# Mutating an antibody Fv against a Paracoccus toxin

The target is a RelE/StbE family mRNA interferase toxin from a Paracoccus type II toxin-antitoxin system.

Target sequence: MKTLLIAEPAGRDLEAIVDYIARENPAAAENVYRQIARTAAKLPEFPALGRPGRFSGTREMNVAGSPYLIVYEVNVEAVTILAVFHTSRNLAAALRDRMEGS

Starting Fv, with heavy (H:) and light (L:) chains each numbered sequentially: VH: QVQLVESGGGVVQPGRSLRLSCAASGFTFSLYRMHWVRQAPGKGLEWVALIFAKIGQTYYSDSVKGRFTISRDNSKNTLYLQLKSLRPDDTAVYYCVGFTLFISSPDGLHWGQGTLVTVSS VL: DIQMTQSPSSLSASIGDRVTITCRASRHVNDDFNWYQHKPGRAPKLLIYEATNLQAGVPSRFSGSGSGTDFTFTISSLQPEDFATYYCQQNYLFFMAFGGGTKVDIK

Modelled complex:
Amino acid sequence: MKTLLIAEPAGRDLEAIVDYIARENPAAAENVYRQIARTAAKLPEFPALGRPGRFSGTREMNVAGSPYLIVYEVNVEAVTILAVFHTSRNLAAALRDRMEGS
Amino acid sequence: QVQLVESGGGVVQPGRSLRLSCAASGFTFSLYRMHWVRQAPGKGLEWVALIFAKIGQTYYSDSVKGRFTISRDNSKNTLYLQLKSLRPDDTAVYYCVGFTLFISSPDGLHWGQGTLVTVSS
Amino acid sequence: DIQMTQSPSSLSASIGDRVTITCRASRHVNDDFNWYQHKPGRAPKLLIYEATNLQAGVPSRFSGSGSGTDFTFTISSLQPEDFATYYCQQNYLFFMAFGGGTKVDIK
């Protein structure tokens, strides 16, 4: 089973999502965090669960029950979570900025 | 091996300040949401504060809000608690606790051994 | 915040007795629910995680059940080393919340 790695920008994405929601509804914020984290935790065992991503070499997995998308990559030893985005974003632009500028 | 080691406890007078530290090793500290939990003599366990791993958003129990400050330094694998305006009812053993959802339970949960803070005249 | 109502606050029992402790959360916490044993001078020891799962190295006489709001912890046959205080803890919201504890004393 592969190792799960969380890129620093992805960790910041998740916590920003939680902070935003928690201003109005702390219980909803934790539920969203939990849904995203548990979805990510499946990927080392099931790395093909997501679809081929918009950016070459990436895969994308919708988080059931929430409007969030996990962007990840699969290597021989590891699955790395690269980003967590709200599905209303311009994902191609956001991914390009992350992958080329980061 | 996983370790969380608290330090900085001691005897202080009411109204004074104290800073607790918790040194982490044997796990990826930057994946963990960190907490302080305390137990006053003869009382139960009470959650005190938490800090998220990356952005560092913080939350406090009502009993300490405005008086205590939780912080972390991921480059040093260290969690802190600044205790200000101490009262006798802040007397407790203070535990450092780490939690992450990115590792399956129970391996995503770690407790320290505690450090004693005594607030008395 | 989630309130945790644990009962009883204390009990006396004999070696070999079945001991049952209950805990109610003020809102639904699914199965993100732990049980700890705490002895003076030591850190709390995790016994049961995710409501029903026995921690490695914990004797099978310990068990947990329940989900959502109502949780039960059982010691099927009390042993001398089981005299301690037991705590429930929800881990569903990003705040930890603990029950008030149950002190188990020898009768």
């Amino acid at each position: 089973m592969k190792t799960l790695l969380i890129a620093e920008p992805a960790g910041r994405d998740l916590e920003a999502i939680v902070d935003y929601i928690a201003r109005e509804n702390p219980a909803a914020a934790e539920n969203v965090y939990r849904q995203i984290a548990r979805t990510a935790a499946k990927l080392p065992e099931f790395p093909a669960l997501g679809r081929p991503g918009r950016f070459s070499g990436t895969r994308e997995m919708n988080v059931a029950g929430s409007p969030y998308l996990i962007v990840y990559e699969v290597n021989v030893e590891a699955v790395t979570i690269l980003a967590v985005f709200h599905t209303s974003r311009n994902l191609a632009a956001a991914l390009r900025d992350r992958m080329e500028g980061s | 091996q996983v370790q969380l080691v608290e330090s900085g406890g001691g005897v202080v007078q009411p109204g004074r300040s104290l800073r607790l530290s918790c040194a982490a090793s044997g796990f990826t500290f930057s994946l963990y949401r960190m907490h302080w939990v305390r137990q006053a003599p003869g009382k139960g366990l009470e959650w005190v504060a938490l800090i998220f791993a990356k952005i560092g958003q913080t939350y406090y129990s009502d009993s300490v809000k405005g008086r205590f400050t939780i912080s972390r330094d991921n480059s040093k694998n260290t969690l802190y608690l600044q205790l200000k305006s101490l009262r006798p009812d802040d007397t407790a053993v203070y535990y450092c606790v780490g939690f992450t959802l990115f590792i399956s339970s129970p391996d995503g949960l770690h407790w320290g051994q505690g450090t004693l803070v005594t607030v008395s005249s | 915040d989630i309130q945790m109502t644990q009962s009883p606050s204390s009990l006396s029992a004999s070696i070999g007795d079945r001991v049952t402790i209950t805990c109610r959360a003020s809102r639904h916490v699914n199965d993100d629910f732990n049980w700890y044993q705490h002895k003076p001078g030591r850190a709390p020891k995790l016994l049961i995680y995710e409501a029903t799962n026995l921690q490695a190295g914990v004797p099978s006489r310990f068990s947990g059940s329940g989900s959502g709001t109502d949780f039960t912890f059982t010691i099927s046959s009390l042993q001398p080393e089981d005299f301690a205080t037991y705590y429930c803890q929800q881990n569903y919201l990003f705040f930890m919340a603990f029950g008030g504890g149950t002190k188990v004393d020898i009768k």

All structures and binding effects here are computed rather than measured, and may be mistaken.

## Variant 1

The mutation is A to L at position H:53, a CDR-H2 residue that makes a backbone hydrogen bond with target E15. The predicted interface is worse than that of the starting design, which remains the running best. No reliable pose emerges, so crowding by leucine is only a possibility.

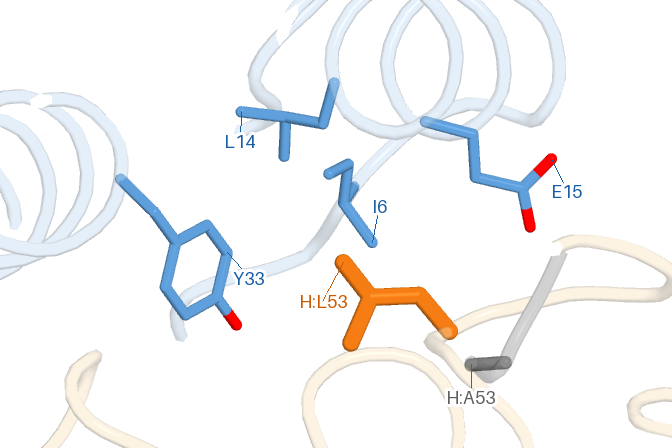
A to L at H:53 near target I6, L14, E15 and Y33, with the old side chain gray, the new orange and target residues blue. Each close-up shows one of several predicted models, with close polar atoms joined by dashes; a bond that most other predictions lack is treated as absent in the text.

## Variant 2

F to R at position H:52 accompanies N to E at position L:91 in CDR-L3. The phenylalanine lies against target E15, V18 and Y33, while the asparagine has a backbone hydrogen bond with target R34. Predicted affinity falls sharply. The binder cannot be placed confidently, and either new charge could be responsible.

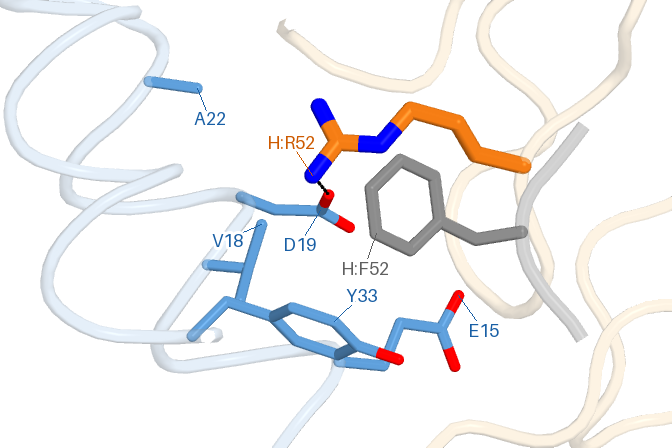
F to R at H:52 near target E15, V18 and Y33.

## Variant 3

F to Y at position H:52 alters the same ring, alongside Y to N at position H:59, which grazes target A22. The modelled interaction is much weaker than that of the running best. With no dependable pose, the added hydroxyl and the lost ring cannot be judged separately.

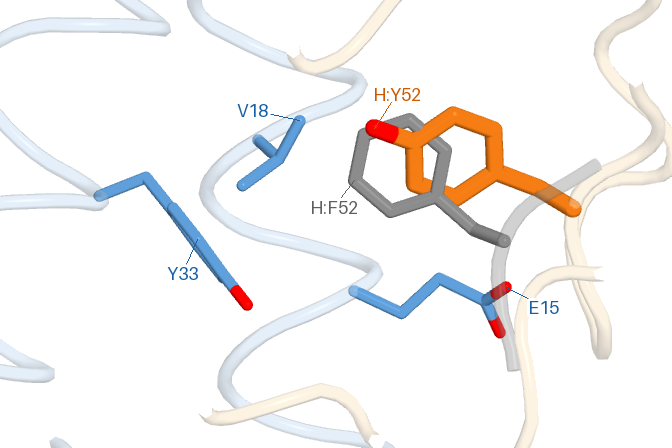
F to Y at H:52 near target E15, V18 and Y33.

## Variant 4

R to F at position L:27 replaces a CDR-L1 residue that just reaches target A27. The variant is predicted to perform about like the running best and is not kept. Phenylalanine finds no lasting contact, suggesting that this position is peripheral in the current pose.

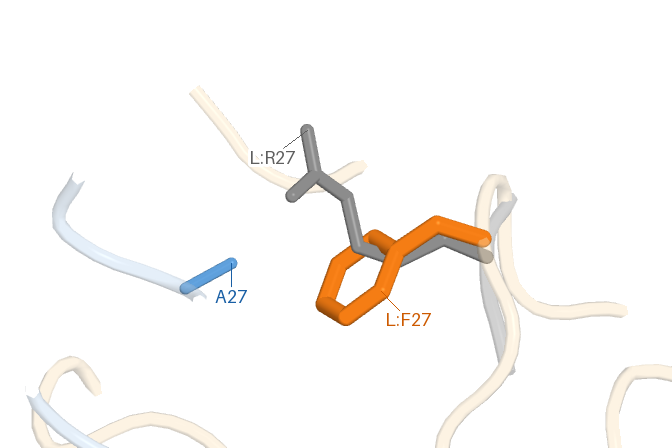
R to F at L:27 near target A27.

## Variant 5

F to D at position H:52 changes only the residue facing target E15, V18 and Y33. Computed binding is far worse. The pose is uncertain, but a short acid plausibly sacrifices nonpolar packing and repels target E15.

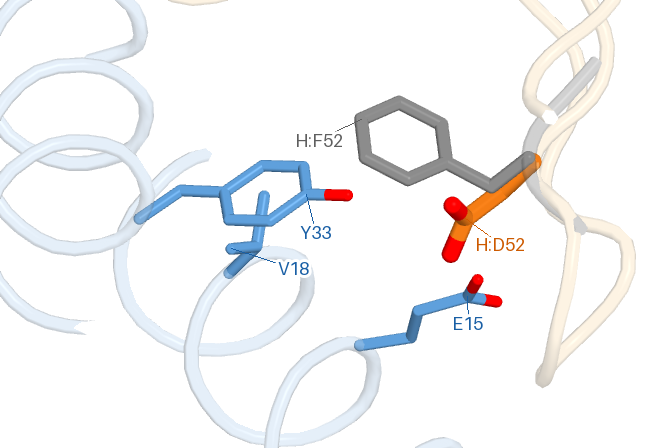
F to D at H:52, overlaid on the earlier pose, with target E15, V18 and Y33.

## Variant 6

K to A at position H:54 comes with L to G at position L:93. The lysine contacts target E8, G11, R12 and E15, forming a salt bridge with E8; the leucine rests on target A27. The pair greatly strengthens the predicted association and becomes the running best.

H:A54 still meets target G11 and R12 and keeps the backbone bond with E15, while H:F52 loses target V18 and H:Q57 eases off D19. L:G93 brushes target E30, L:R27 gains a salt bridge with it, and L:F94 trades target A22 for Y33. Smaller side chains may let the loops resettle, though neither mutation can be credited alone.

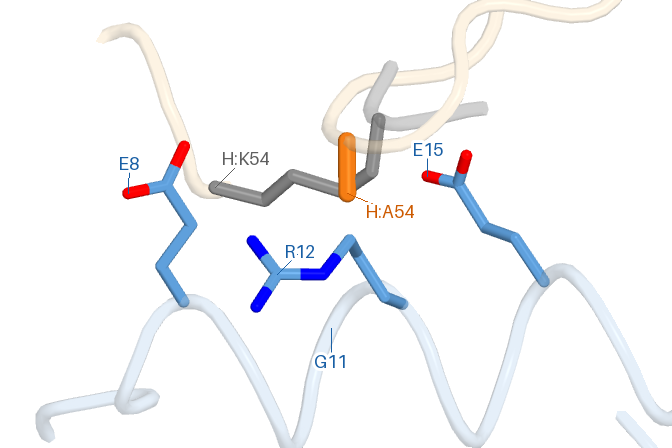
K to A at H:54 near target E8, G11, R12 and E15.

## Variant 7

I to Y at position H:55 enlarges a residue touching the target helix at R12, E15 and A16. The predicted interface is far worse than that of the running best. Tyrosine contacts target A16 and D19, its backbone bond moves from E15 to D19, and H:A54 loses target R12. The bulk seems to displace the loop.

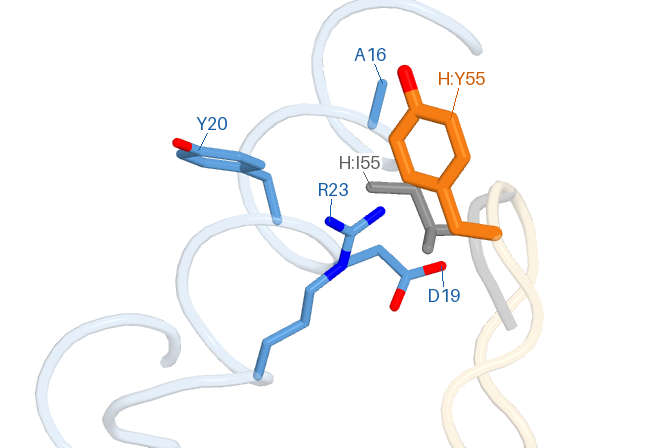
I to Y at H:55, old binder overlaid on the new pose, with target A16, D19, Y20 and R23.

## Variant 8

F to H at position H:52 swaps the ring now resting on target E15 and Y33. Expected affinity drops steeply. No trustworthy pose results, but a smaller, more polar ring apparently cannot replace phenylalanine.

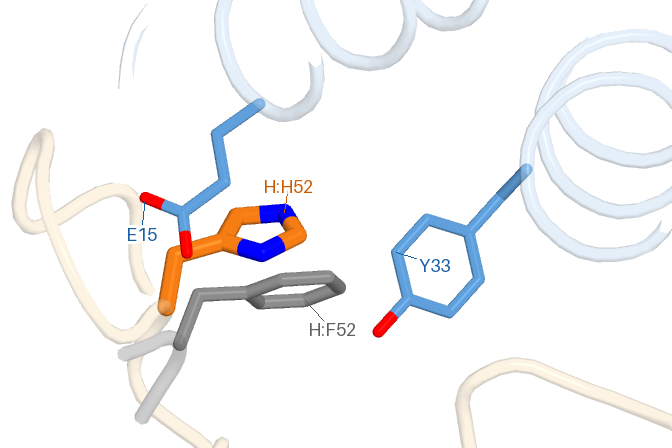
F to H at H:52 near target E15 and Y33.

## Variant 9

F to Y at position L:94 adds a hydroxyl to a ring nestled among target V18, A29, E30 and Y33. The modelled interaction is weaker. Tyrosine lies against target P26 instead. H:R33 gains contacts with target E30 and Y33, but L:R27 and H:F52 respectively lose theirs. The original site may not accommodate a buried hydroxyl.

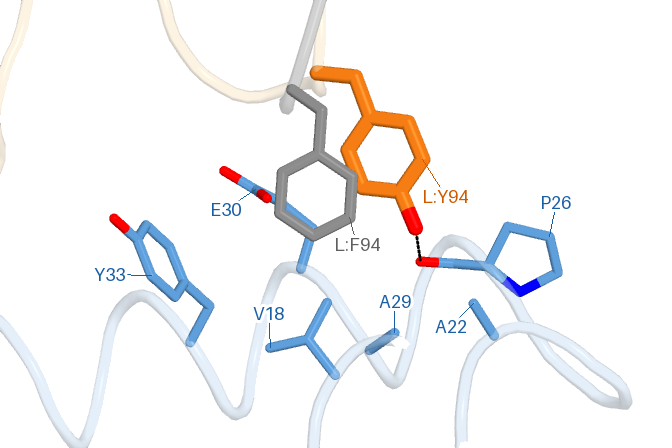
F to Y at L:94 near target V18, P26, E30 and Y33.

## Variant 10

Q to L at position H:57 replaces a residue that only skims target D19. The variant is predicted to outperform the running best and takes its place. Leucine lies along target E15, V18 and D19, although H:I55 loses target A16 and H:G56 its bond with E15. Covering the valine and the acids' nonpolar stems probably outweighs these losses.

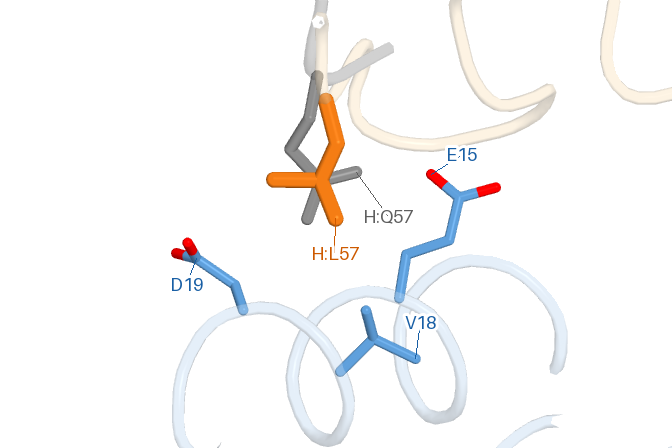
Q to L at H:57 near target E15, V18 and D19.

## Variant 11

L to I at position H:31 reshapes the CDR-H1 contact with I6, on a target strand. Computed binding is worse. That contact persists and new hydrogen bonds form elsewhere, but H:F52 trades target Y33 for V18, and H:A54 loses packing against target G11 and E15. Branching nearer the backbone may shift the neighbouring loop.

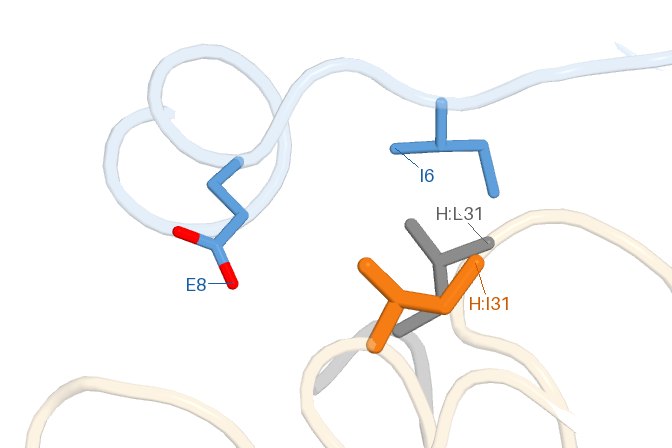
L to I at H:31, old binder overlaid on the new pose, with target I6 and E8.

## Variant 12

Y to I at position L:92 replaces a residue that hydrogen-bonds to target N31 and leans on R34. The predicted association weakens greatly. Isoleucine only grazes target E30 and R34, H:L57 loses packing against target E15, and L:F94 loses its backbone bond with E30. The cost may therefore extend beyond the tyrosine's own contacts.

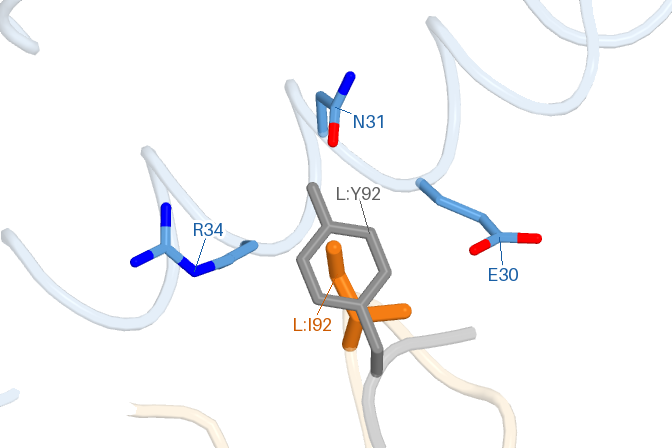
Y to I at L:92 near target E30, N31 and R34.

## Variant 13

A to R at position H:53 lengthens a residue held by a backbone bond with target E15. The variant is predicted to underperform the running best by a wide margin. Arginine keeps that bond and adds a salt bridge with target E8. Despite further gains elsewhere, H:L31, H:L57 and H:L101 lose packing against target I6, E15 and R34 respectively, which probably matters more.

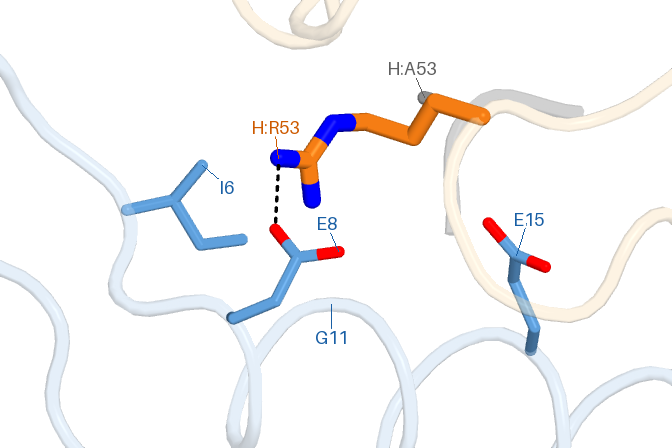
A to R at H:53 near target I6, E8, G11 and E15.

## Variant 14

I to G at position H:55 removes a side chain touching target R12 and E15. Computed binding is better, and the variant becomes the running best. Glycine hardly meets the target, and H:A54 and H:L57 shed some packing, but H:G56 regains its backbone bond with target E15. Added flexibility may improve the loop's hydrogen-bond geometry.

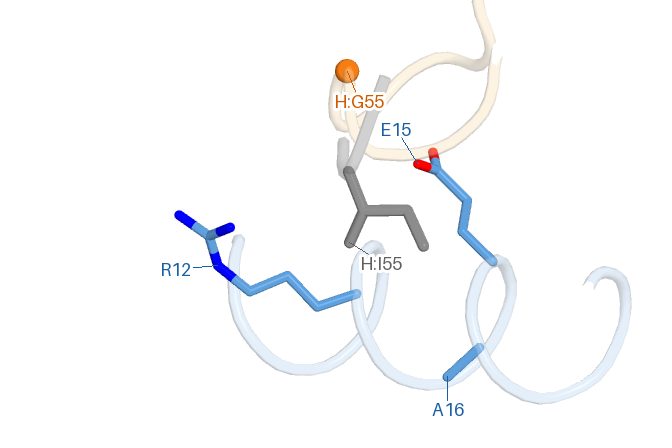
I to G at H:55 near target R12, E15 and A16.

## Variant 15

L to F at position H:31 and Y to L at position H:59 alter the contact with target I6 and a glancing one with A22. The predicted interface is far worse. H:F31 spreads across target L4, L5 and I6, while H:L59 has no stable partner. These contacts do not explain so large a loss.

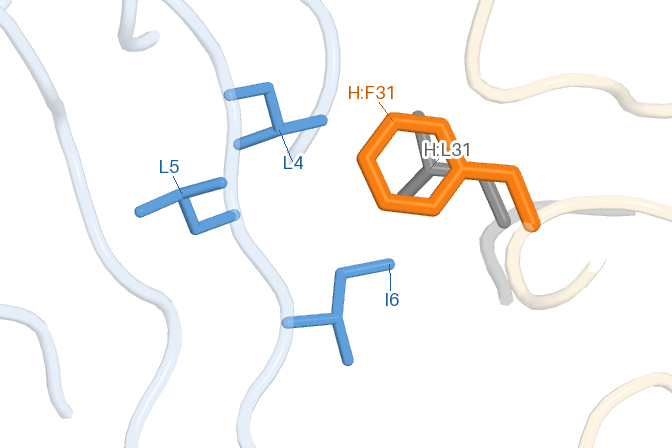
L to F at H:31 near target L4, L5 and I6.

## Variant 16

L to D at position H:31 and L to E at position H:57 replace leucines resting, respectively, on target I6 and on V18 and D19. Expected affinity decreases greatly. H:D31 still touches target I6 and hydrogen-bonds to its backbone, while H:E57 leaves target V18 and sits near D19. Charge repulsion and poorer hydrophobic burial could both contribute.

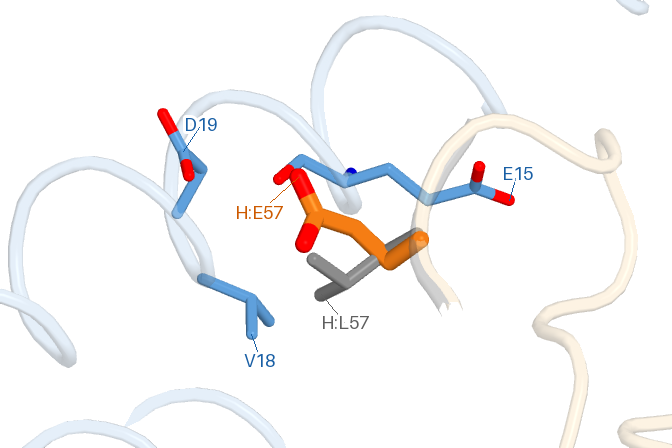
L to E at H:57 near target E15, V18 and D19.

## Variant 17

Y to Q at position L:92 replaces the tyrosine engaging target N31 and R34. The predicted association is essentially unaltered, and the running best stands. Glutamine only brushes target E30 and R34, just as isoleucine does. The tyrosine's contacts thus seem dispensable, and isoleucine's penalty may stem from its branched, nonpolar side chain.

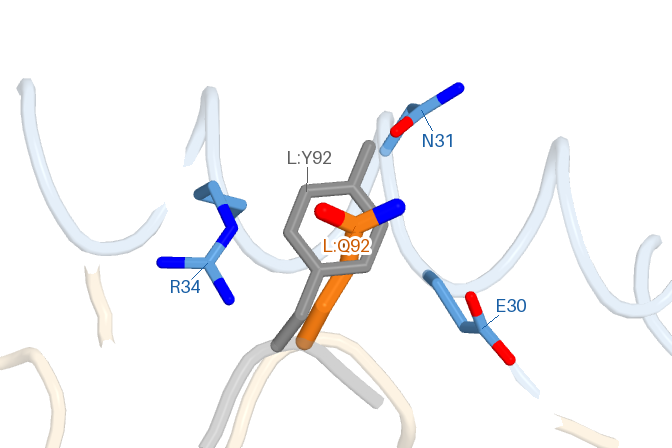
Y to Q at L:92 near target E30, N31 and R34.

## What the predictions favor

The overall best design carries K to A at H:54, I to G at H:55, Q to L at H:57 and L to G at L:93. Its interface is confidently modelled, and its predicted binding is far better than the starting design's.

Final sequence: VH: QVQLVESGGGVVQPGRSLRLSCAASGFTFSLYRMHWVRQAPGKGLEWVALIFAAGGLTYYSDSVKGRFTISRDNSKNTLYLQLKSLRPDDTAVYYCVGFTLFISSPDGLHWGQGTLVTVSS VL: DIQMTQSPSSLSASIGDRVTITCRASRHVNDDFNWYQHKPGRAPKLLIYEATNLQAGVPSRFSGSGSGTDFTFTISSLQPEDFATYYCQQNYGFFMAFGGGTKVDIK

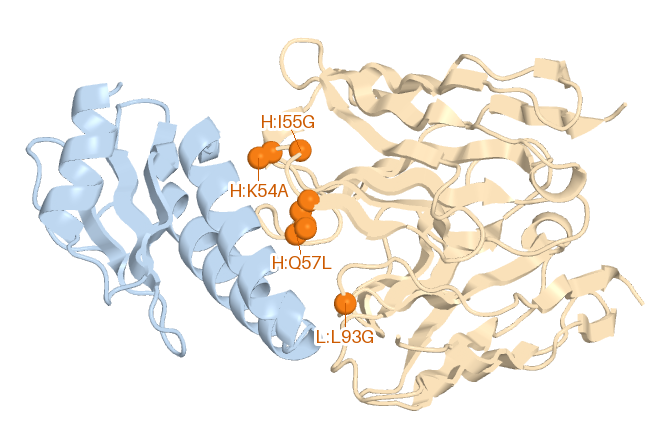
The final complex, with the target pale blue, the binder pale orange and mutated side chains as orange spheres.

The predictions favor a compact CDR-H2 making backbone hydrogen bonds with target E15, with alanine at H:53 and glycine at H:55. Small residues at H:54 and L:93 are supported only as a pair. Nonpolar groups suit the helical surface around target V18 and Y33: phenylalanine at H:52 and L:94, and leucine at H:57. Leucine is also preferred at H:31, against target I6.

H:L101 and H:F102 pack around target A37, and L:D32 pairs with target R34, though all three are untested. L:R27 pairs with target E30, while L:92 accepts tyrosine or glutamine.

The predictions disfavor bulk at H:53 and H:55, more polar replacements for H:F52 or L:F94, isoleucine at H:31 or L:92, and possibly an acid beside target D19. An extra salt bridge appears to be worth little if it unsettles the surrounding packing.